Substitutions in an antibody Fv modelled against a DUF4160 protein

The target is a DUF4160 domain-containing protein from Bacteriovoracaceae: MPKLYEYKGLVIFFYSNEHEPIHVHAQYGDTEGKIEIVLLMGQIVGLKYERVTGRKSLNRSKRLQFEKLVKVLADEIVQSWINYFVLHKKIITKKIDLKL

The starting heavy (HC) and light (LC) chains, each numbered sequentially: VH: EVQLQESGPSLVKPSQTLSLTCSVTGDSSTINFWSWIRKFPGNKLEYMGYINNGGSTNYHPSLKSRISITRDTSKNQHYLQLSSVTTEDTATYYCANLTTYYWGEGTLVTVSA VL: DIVLTQSPATLSVTPGDSVSLSCRASQSVSFQLHWYQQKSHESPRLLIKYVLFRDSGIPSRFSGSGSGTDFTLSINSVETEDFGMYFCQQLRGSPVTFGGGTKLEIK

Predicted starting complex, target first:
Amino acid sequence: MPKLYEYKGLVIFFYSNEHEPIHVHAQYGDTEGKIEIVLLMGQIVGLKYERVTGRKSLNRSKRLQFEKLVKVLADEIVQSWINYFVLHKKIITKKIDLKL
Amino acid sequence: EVQLQESGPSLVKPSQTLSLTCSVTGDSSTINFWSWIRKFPGNKLEYMGYINNGGSTNYHPSLKSRISITRDTSKNQHYLQLSSVTTEDTATYYCANLTTYYWGEGTLVTVSA
Amino acid sequence: DIVLTQSPATLSVTPGDSVSLSCRASQSVSFQLHWYQQKSHESPRLLIKYVLFRDSGIPSRFSGSGSGTDFTLSINSVETEDFGMYFCQQLRGSPVTFGGGTKLEIK
Repeated sequence: MPKLYEYKGLVIFFYSNEHEPIHVHAQYGDTEGKIEIVLLMGQIVGLKYERVTGRKSLNRSKRLQFEKLVKVLADEIVQSWINYFVLHKKIITKKIDLKL
Repeated sequence: EVQLQESGPSLVKPSQTLSLTCSVTGDSSTINFWSWIRKFPGNKLEYMGYINNGGSTNYHPSLKSRISITRDTSKNQHYLQLSSVTTEDTATYYCANLTTYYWGEGTLVTVSA
Repeated sequence: DIVLTQSPATLSVTPGDSVSLSCRASQSVSFQLHWYQQKSHESPRLLIKYVLFRDSGIPSRFSGSGSGTDFTLSINSVETEDFGMYFCQQLRGSPVTFGGGTKLEIK
């Protein structure tokens, strides 16, 4: 399970066996959520937050942090997705110190 | 279940404006790219354009001078207008969502005198 | 416009055969290529999104491969319900474009 980022107890990661492109997950304790990154015409055109079936949902504060992080980092996350799933490269975890 | 349905006239005269409606029922995503795509005789598919939830449009460059895509959010409908049609605009017209991949059943429009 | 060239134009096969359908792009579309099936008098049905990922409910006999400019849809052991048209679609460039299609027909 490659970890992409750590931020204030959130862990942002991919599942190595993910069936649905392009999804990134966040966990906080025993809670989890996921975001689909929607592409069109070479651009990121949207982010869809979704609950993970069978997992407790992120609380509202952590969901908002997750959505904000993905919005800021979306291009890098898409490149990490390609690197990991298409190019079979390792993911190097980054700690995020950005406030806000 | 999300469903898309095209409606409008099946016969249009040359030089007139082709007007079609796409009616959407069921759950809708917050991120939608409502598009029109047509299939010509001979099975060639052509993207025509979209309107998104924010009202922004994108049009195929070859149609840019003749096409308008609009929407009425209160009716959950979006519309195609294609002006100055010729017999070369004869096609089956589909509405489709480019990012959720739902398609309508299609409606054949014939342009003939 | 990014041109998608599909080959062959027609494949005539017997049920049980395995086939490969080609889609080639005039310039890179990276991984933003989808495959659709369209049977007579039906709307297009999404088979595979982003080159590799079967849509929900699509049988495992369908698979996709490729990247950049060269893409393949494979059907392992064709069934009678599989006959029809197959289109590739790219969403990397503007405008969105489709291939000319491959007709899969019974021999």

All structures and outcomes here were predicted by computer, and none has been tested experimentally.

The first mutant combined LC V51→I and LC R92→F, and its predicted affinity was higher than that of the start. The longer LC I51 just reached target V86, while LC F92, like the arginine, lay against target G42 and kept their backbone hydrogen bond. Nearby, LC F31 gained target V78 and LC Y50 gained target W81. Broader hydrophobic contact may explain the gain. This mutant became the reference, the best design so far, on which further mutants were built and judged.

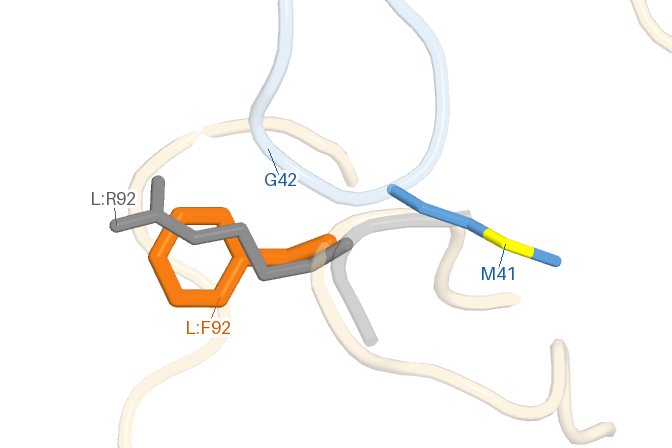
LC R92→F beside target M41 and G42, with the old side chain gray, the new one orange and target residues blue. Throughout, dashed lines are the polar contacts of just the one model drawn; the text counts only contacts that most of the models share.

With HC Y50→S and HC N58→P, predicted binding was sharply reduced. The CDR-H2 tyrosine had covered target L40 and M41, whereas the small serine held no lasting contact. HC P58 still met M41, but HC L98 lost L40. Removing the ring probably left these hydrophobic side chains poorly enclosed.

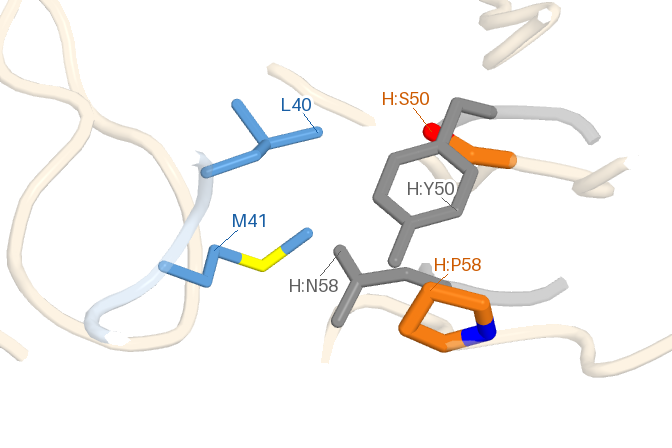
HC Y50→S and HC N58→P near target L40 and M41.

LC L91→V, LC S94→W and LC V96→W, all in CDR-L3, were predicted to be very damaging. The model could not place this mutant reliably, so its contacts are unknown. The original residues had sat around target L40 and M41, where two tryptophans may simply not fit.

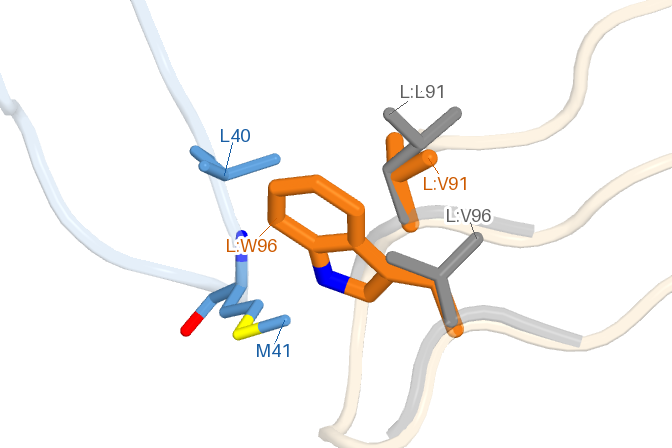
LC L91→V and LC V96→W overlaid on the reference pose, with target L40 and M41.

A mutant carrying HC S29→V, HC F33→S and LC F92→G was expected to be a much weaker binder, and its position on the target was uncertain. It gave up the HC ring that touched target L40 and V45 and the LC ring against target G42, a plausible loss of hydrophobic surface on both chains.

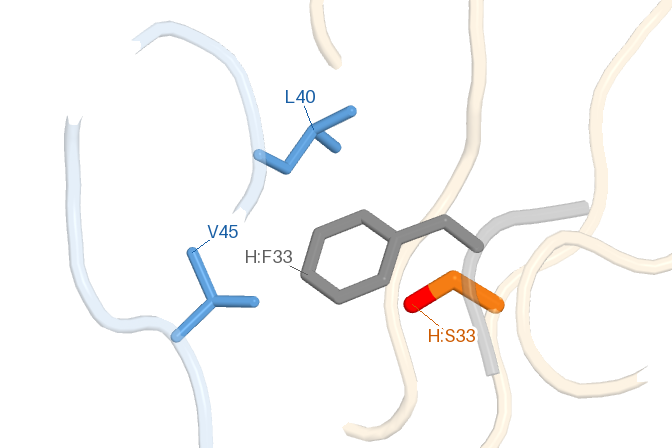
HC F33→S overlaid on the reference pose, with target L40 and V45.

HC F33→Y, HC T99→V and LC F31→P together improved predicted binding. HC Y33 kept an aromatic ring on target L40 and V45, and HC V99 offered target V38 a wholly nonpolar neighbor. LC P31 let go of target I22 and V78 but retained L39, W81 and I82, while adjacent LC Q32 gained a hydrogen bond to the L39 backbone. Proline may have shaped CDR-L1 to favor that bond, although its share of the gain was not isolated. All three substitutions were carried forward.

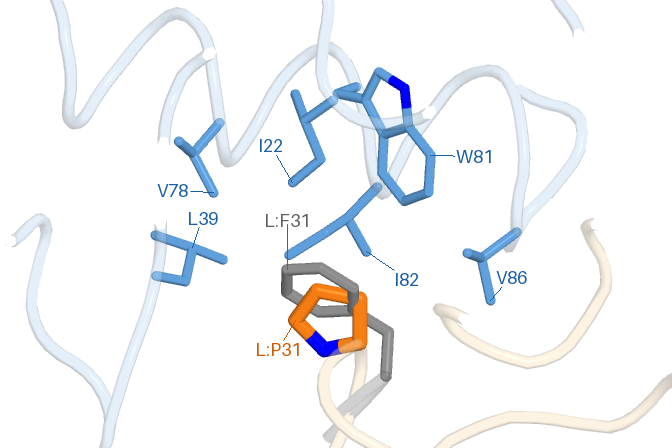
LC F31→P among target I22, L39, V78, W81 and I82.

The pair LC S30→N and LC Y50→F was predicted to be advantageous. LC N30 brushed target I82 and V86, as the serine had, and also L87. LC F50 stayed on target P21 and I22 but lost W81. Dropping a hydroxyl could suit this nonpolar patch, though the contacts offer no clear explanation. This mutant became the reference.

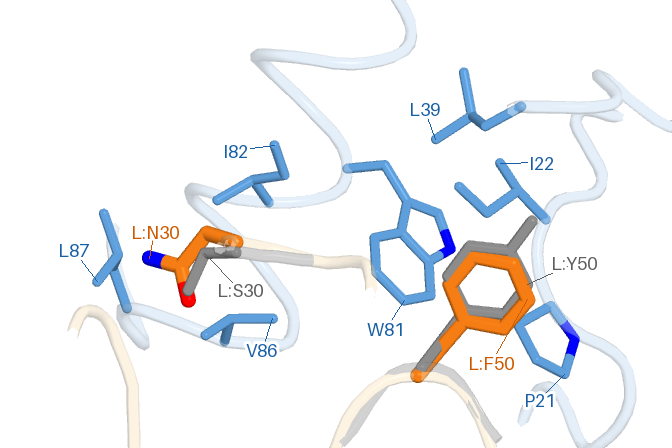
LC Y50→F and LC S30→N with target P21, I22, I82, V86 and L87.

Predicted affinity was far lower with LC N30→F and LC S94→L, and no dependable binding arrangement emerged. The asparagine had skimmed the target helix at I82, V86 and L87, and the serine had rested against target M41. Either larger replacement might have crowded its site.

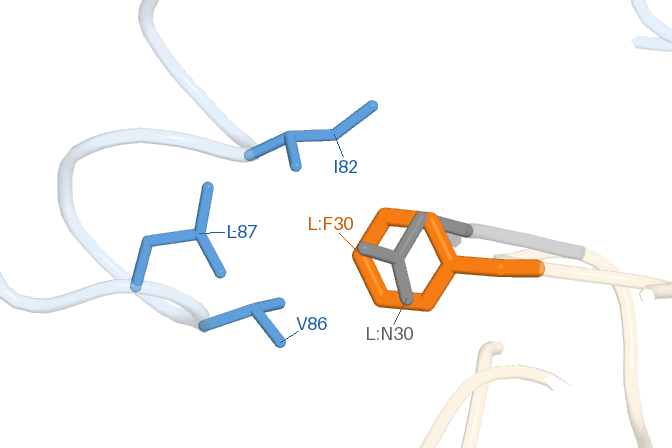
LC N30→F beside target I82, V86 and L87.

LC P31→Y, LC Q32→I and LC G93→V greatly reduced predicted binding. LC Y31 reached target V78 but lost W81, and LC V93 gave up the glycine's faint contact with target M41. The glutamine had hydrogen-bonded to the target backbone at L39 and G42, which an isoleucine side chain cannot do, and LC I32 only grazed them. Losing that polar anchor probably mattered, and a new hydrogen bond from HC S29 to target K48 did not compensate.

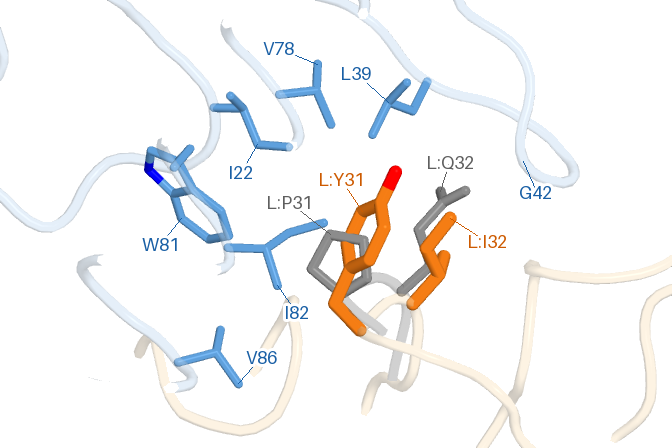
LC P31→Y and LC Q32→I with target L39, G42, V78, W81 and I82.

HC Y50→I with LC K49→E gave what was expected to be a far weaker binder. Isoleucine made only glancing contact with target L40 and M41, and both HC L98 and LC L91 lost L40, suggesting that hydrophobicity cannot replace the tyrosine's reach. Framework residue LC E49 still met target P21, but put an acid near target E20, the lysine's salt-bridge partner in the starting design.

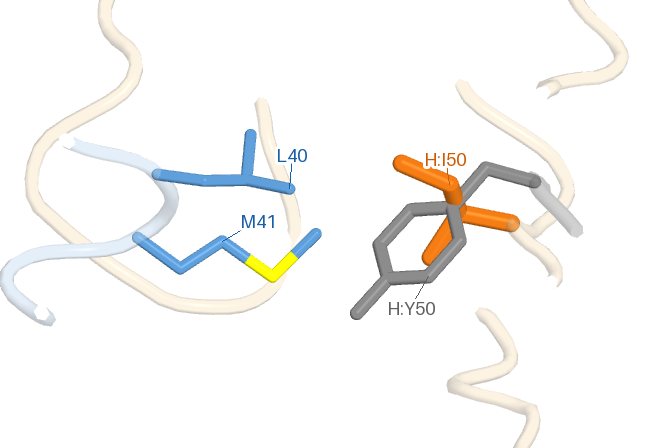
HC Y50→I next to target L40 and M41.

The combination of HC Y33→L and LC S94→G was predicted to be highly damaging. Leucine kept target L40 but no longer spanned across to V45, and glycine retained only a trace of the serine's contact with target M41. Both probably thinned the cover over this hydrophobic stretch.

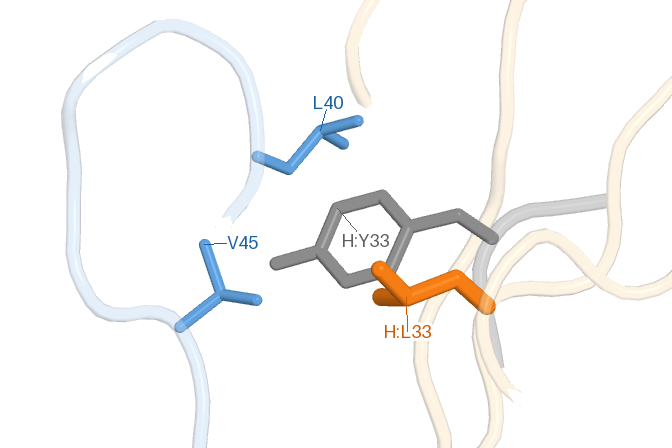
HC Y33→L with target L40 and V45.

For HC Y50→R and LC L52→Q, predicted affinity was lower. Arginine, long but charged, made no stable contact where tyrosine had covered target L40 and M41. LC Q52 kept a light touch on target F85 and lost V86. This drop was smaller than with serine or isoleucine at HC position 50, so their partner substitutions may have added to those losses.

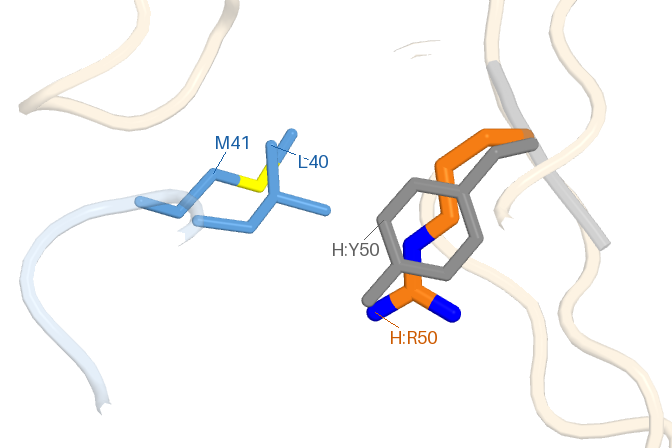
HC Y50→R near target L40 and M41.

Bringing LC K49→E and LC S94→G together cut predicted binding severely, and left the placement of the antibody in doubt. The original residues had touched target P21 and M41, respectively. Charge repulsion near target E20 and a looser CDR-L3 are possible causes, but neither substitution was tried alone.

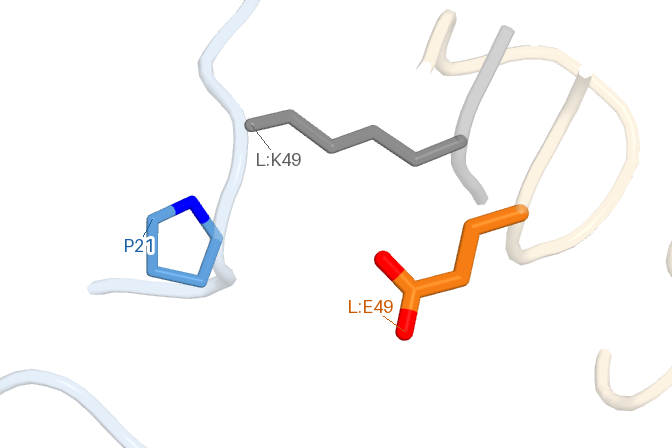
LC K49→E beside target P21.

The mutant with LC N30→Y, LC K49→M and LC F50→A was expected to be a weaker binder. LC Y30 settled against target I82 and V86, showing that a ring could fit there in the model, and LC M49 kept target P21. LC A50 also kept P21 but exchanged I22 for W81. Losing the phenylalanine ring or the lysine charge may have outweighed the added helix contact.

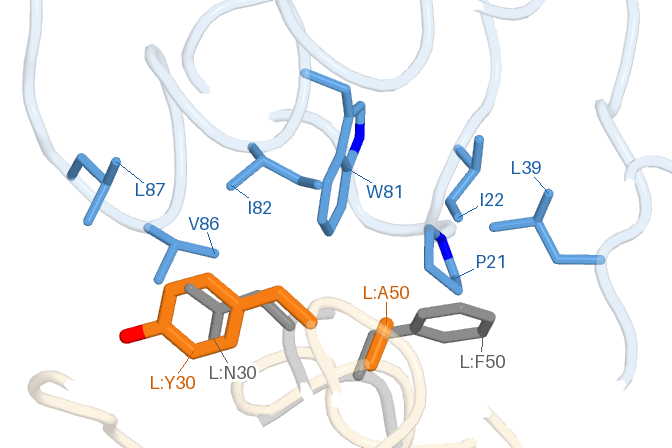
LC F50→A and LC N30→Y with target P21, I22, W81, I82 and V86.

With HC N58→S and LC Q32→R, predicted affinity was much lower, and the modelled complex was too uncertain to read. The asparagine had touched target M41. Arginine can donate hydrogen bonds, but may be too long to reproduce the glutamine's bonds to the target backbone at L39 and G42.

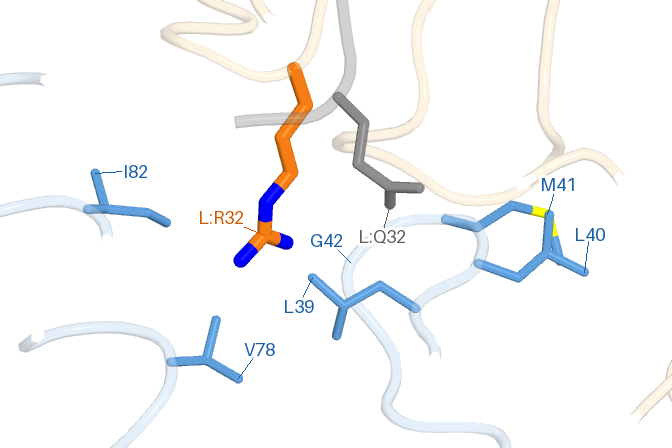
LC Q32→R near target L39, M41 and G42.

LC P31→F, LC F50→Y and LC L91→M were predicted to be strongly damaging. LC M91 preserved the leucine's contact with target L40 and its backbone hydrogen bond to M41, while LC Y50 traded target I22 for W81. LC F31 regained target I22 and V78, yet LC Q32 lost its bond to the target L39 backbone and LC I51 lost target V86. The bulky ring may have displaced its neighbors.

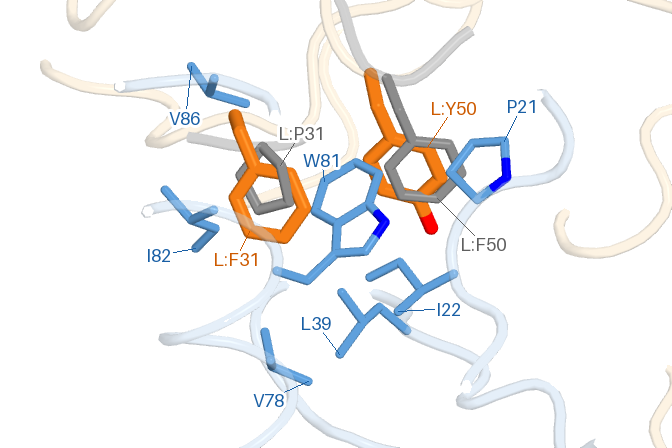
LC P31→F and LC F50→Y with target P21, I22, L39, V78 and W81.

Pairing LC P31→F and LC F50→Y with LC F92→G also left predicted binding greatly reduced. Glycine kept the backbone hydrogen bond to target G42 but lost the ring's contact, and LC Y50 held target P21 and I22. LC F31 again spread over more of the target, and the same LC Q32 bond and LC I51 contact disappeared. That repetition points to the shared substitutions, and suggests that touching more residues need not mean fitting better.

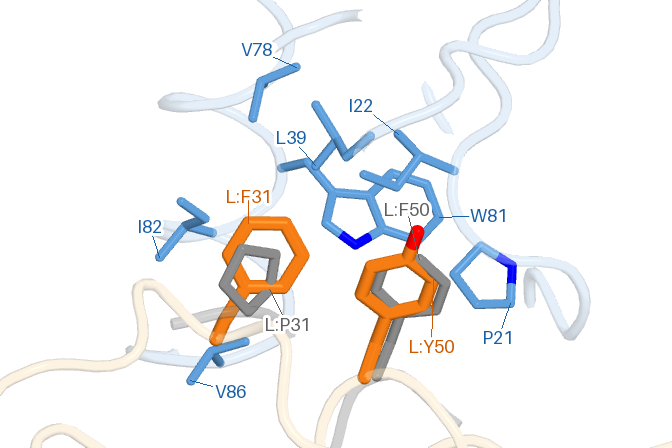
LC P31→F and LC F50→Y among target P21, I22, L39, W81 and V86.

HC L98→I, LC K49→Y and LC L52→Y lowered predicted affinity. HC I98 still met target L40, LC Y49 still met target P21, and LC Y52 pressed more closely on target V86 while leaving F85. Elsewhere, HC I31 lost target K48. These modest shifts do not clearly account for the result.

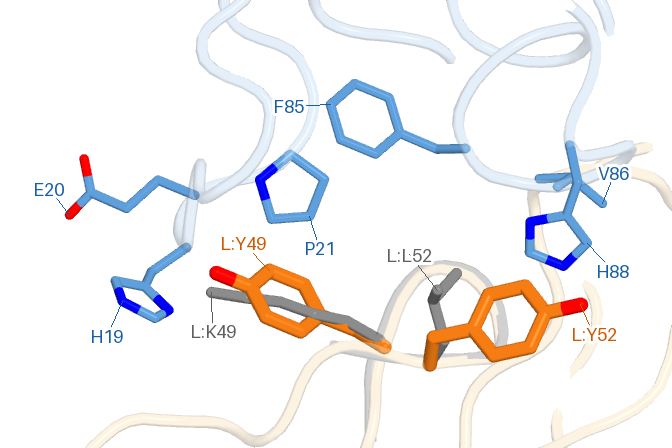
LC K49→Y and LC L52→Y with target E20, P21, F85 and V86.

LC F50→M plus LC F53→Y was expected to be a weaker binder. Methionine kept target P21 but lost I22. LC Y53 held target H19, P21 and W81 while exchanging F85 for E20. Both changes gave up a hydrophobic partner, which may be why the phenylalanines were favored.

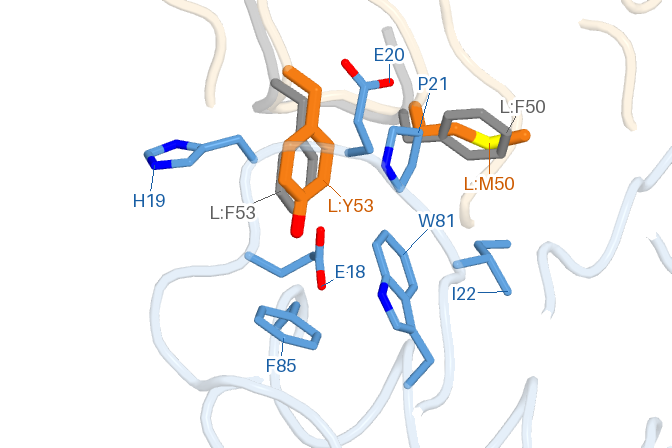
LC F53→Y and LC F50→M with target H19, E20, P21, I22, W81 and F85.

The best design overall was therefore the reference that carried HC F33→Y and T99→V with LC S30→N, F31→P, Y50→F, V51→I and R92→F. Its interface was modelled with confidence, and it was expected to be a much stronger binder than the start.

Its sequences were: VH: EVQLQESGPSLVKPSQTLSLTCSVTGDSSTINYWSWIRKFPGNKLEYMGYINNGGSTNYHPSLKSRISITRDTSKNQHYLQLSSVTTEDTATYYCANLVTYYWGEGTLVTVSA VL: DIVLTQSPATLSVTPGDSVSLSCRASQSVNPQLHWYQQKSHESPRLLIKFILFRDSGIPSRFSGSGSGTDFTLSINSVETEDFGMYFCQQLFGSPVTFGGGTKLEIK

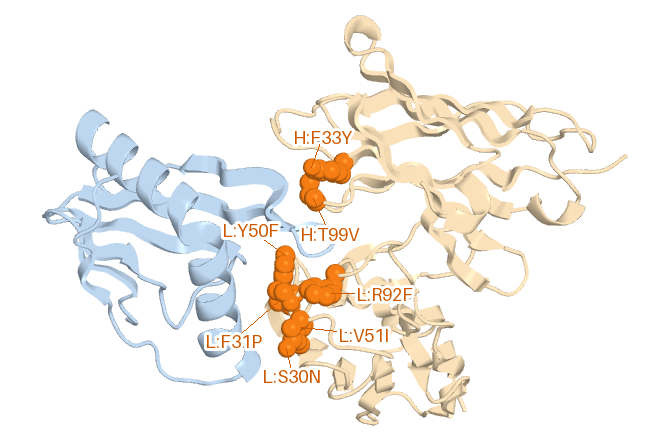
The final complex, with the target pale blue, the binder pale orange and side chains that differ from the start as orange spheres.

The predictions favor a binder that encloses the target's hydrophobic stretch from V38 to V45, though substitutions were always tested in groups and individual roles remain inferred. Around target L40, M41 and V45, that means aromatic rings at HC 33 and HC 50, leucines at HC 98 and LC 91, and serine at LC 94, with HC V99 against target V38. The exposed target backbone is best met by LC Q32 at L39 and G42, with proline beside it at LC 31, and by main-chain bonds from LC L91 and F92 to M41 and G42. On the patch formed by target P21, I22 and the helix from W81 to V86, the predictions favor phenylalanines at LC 50 and LC 53 and isoleucine at LC 51. They argue against removing the HC rings, replacing LC Q32, putting a ring at LC 31, enlarging or removing the side chain at LC 94, and exchanging LC K49, especially for an acid near target E20.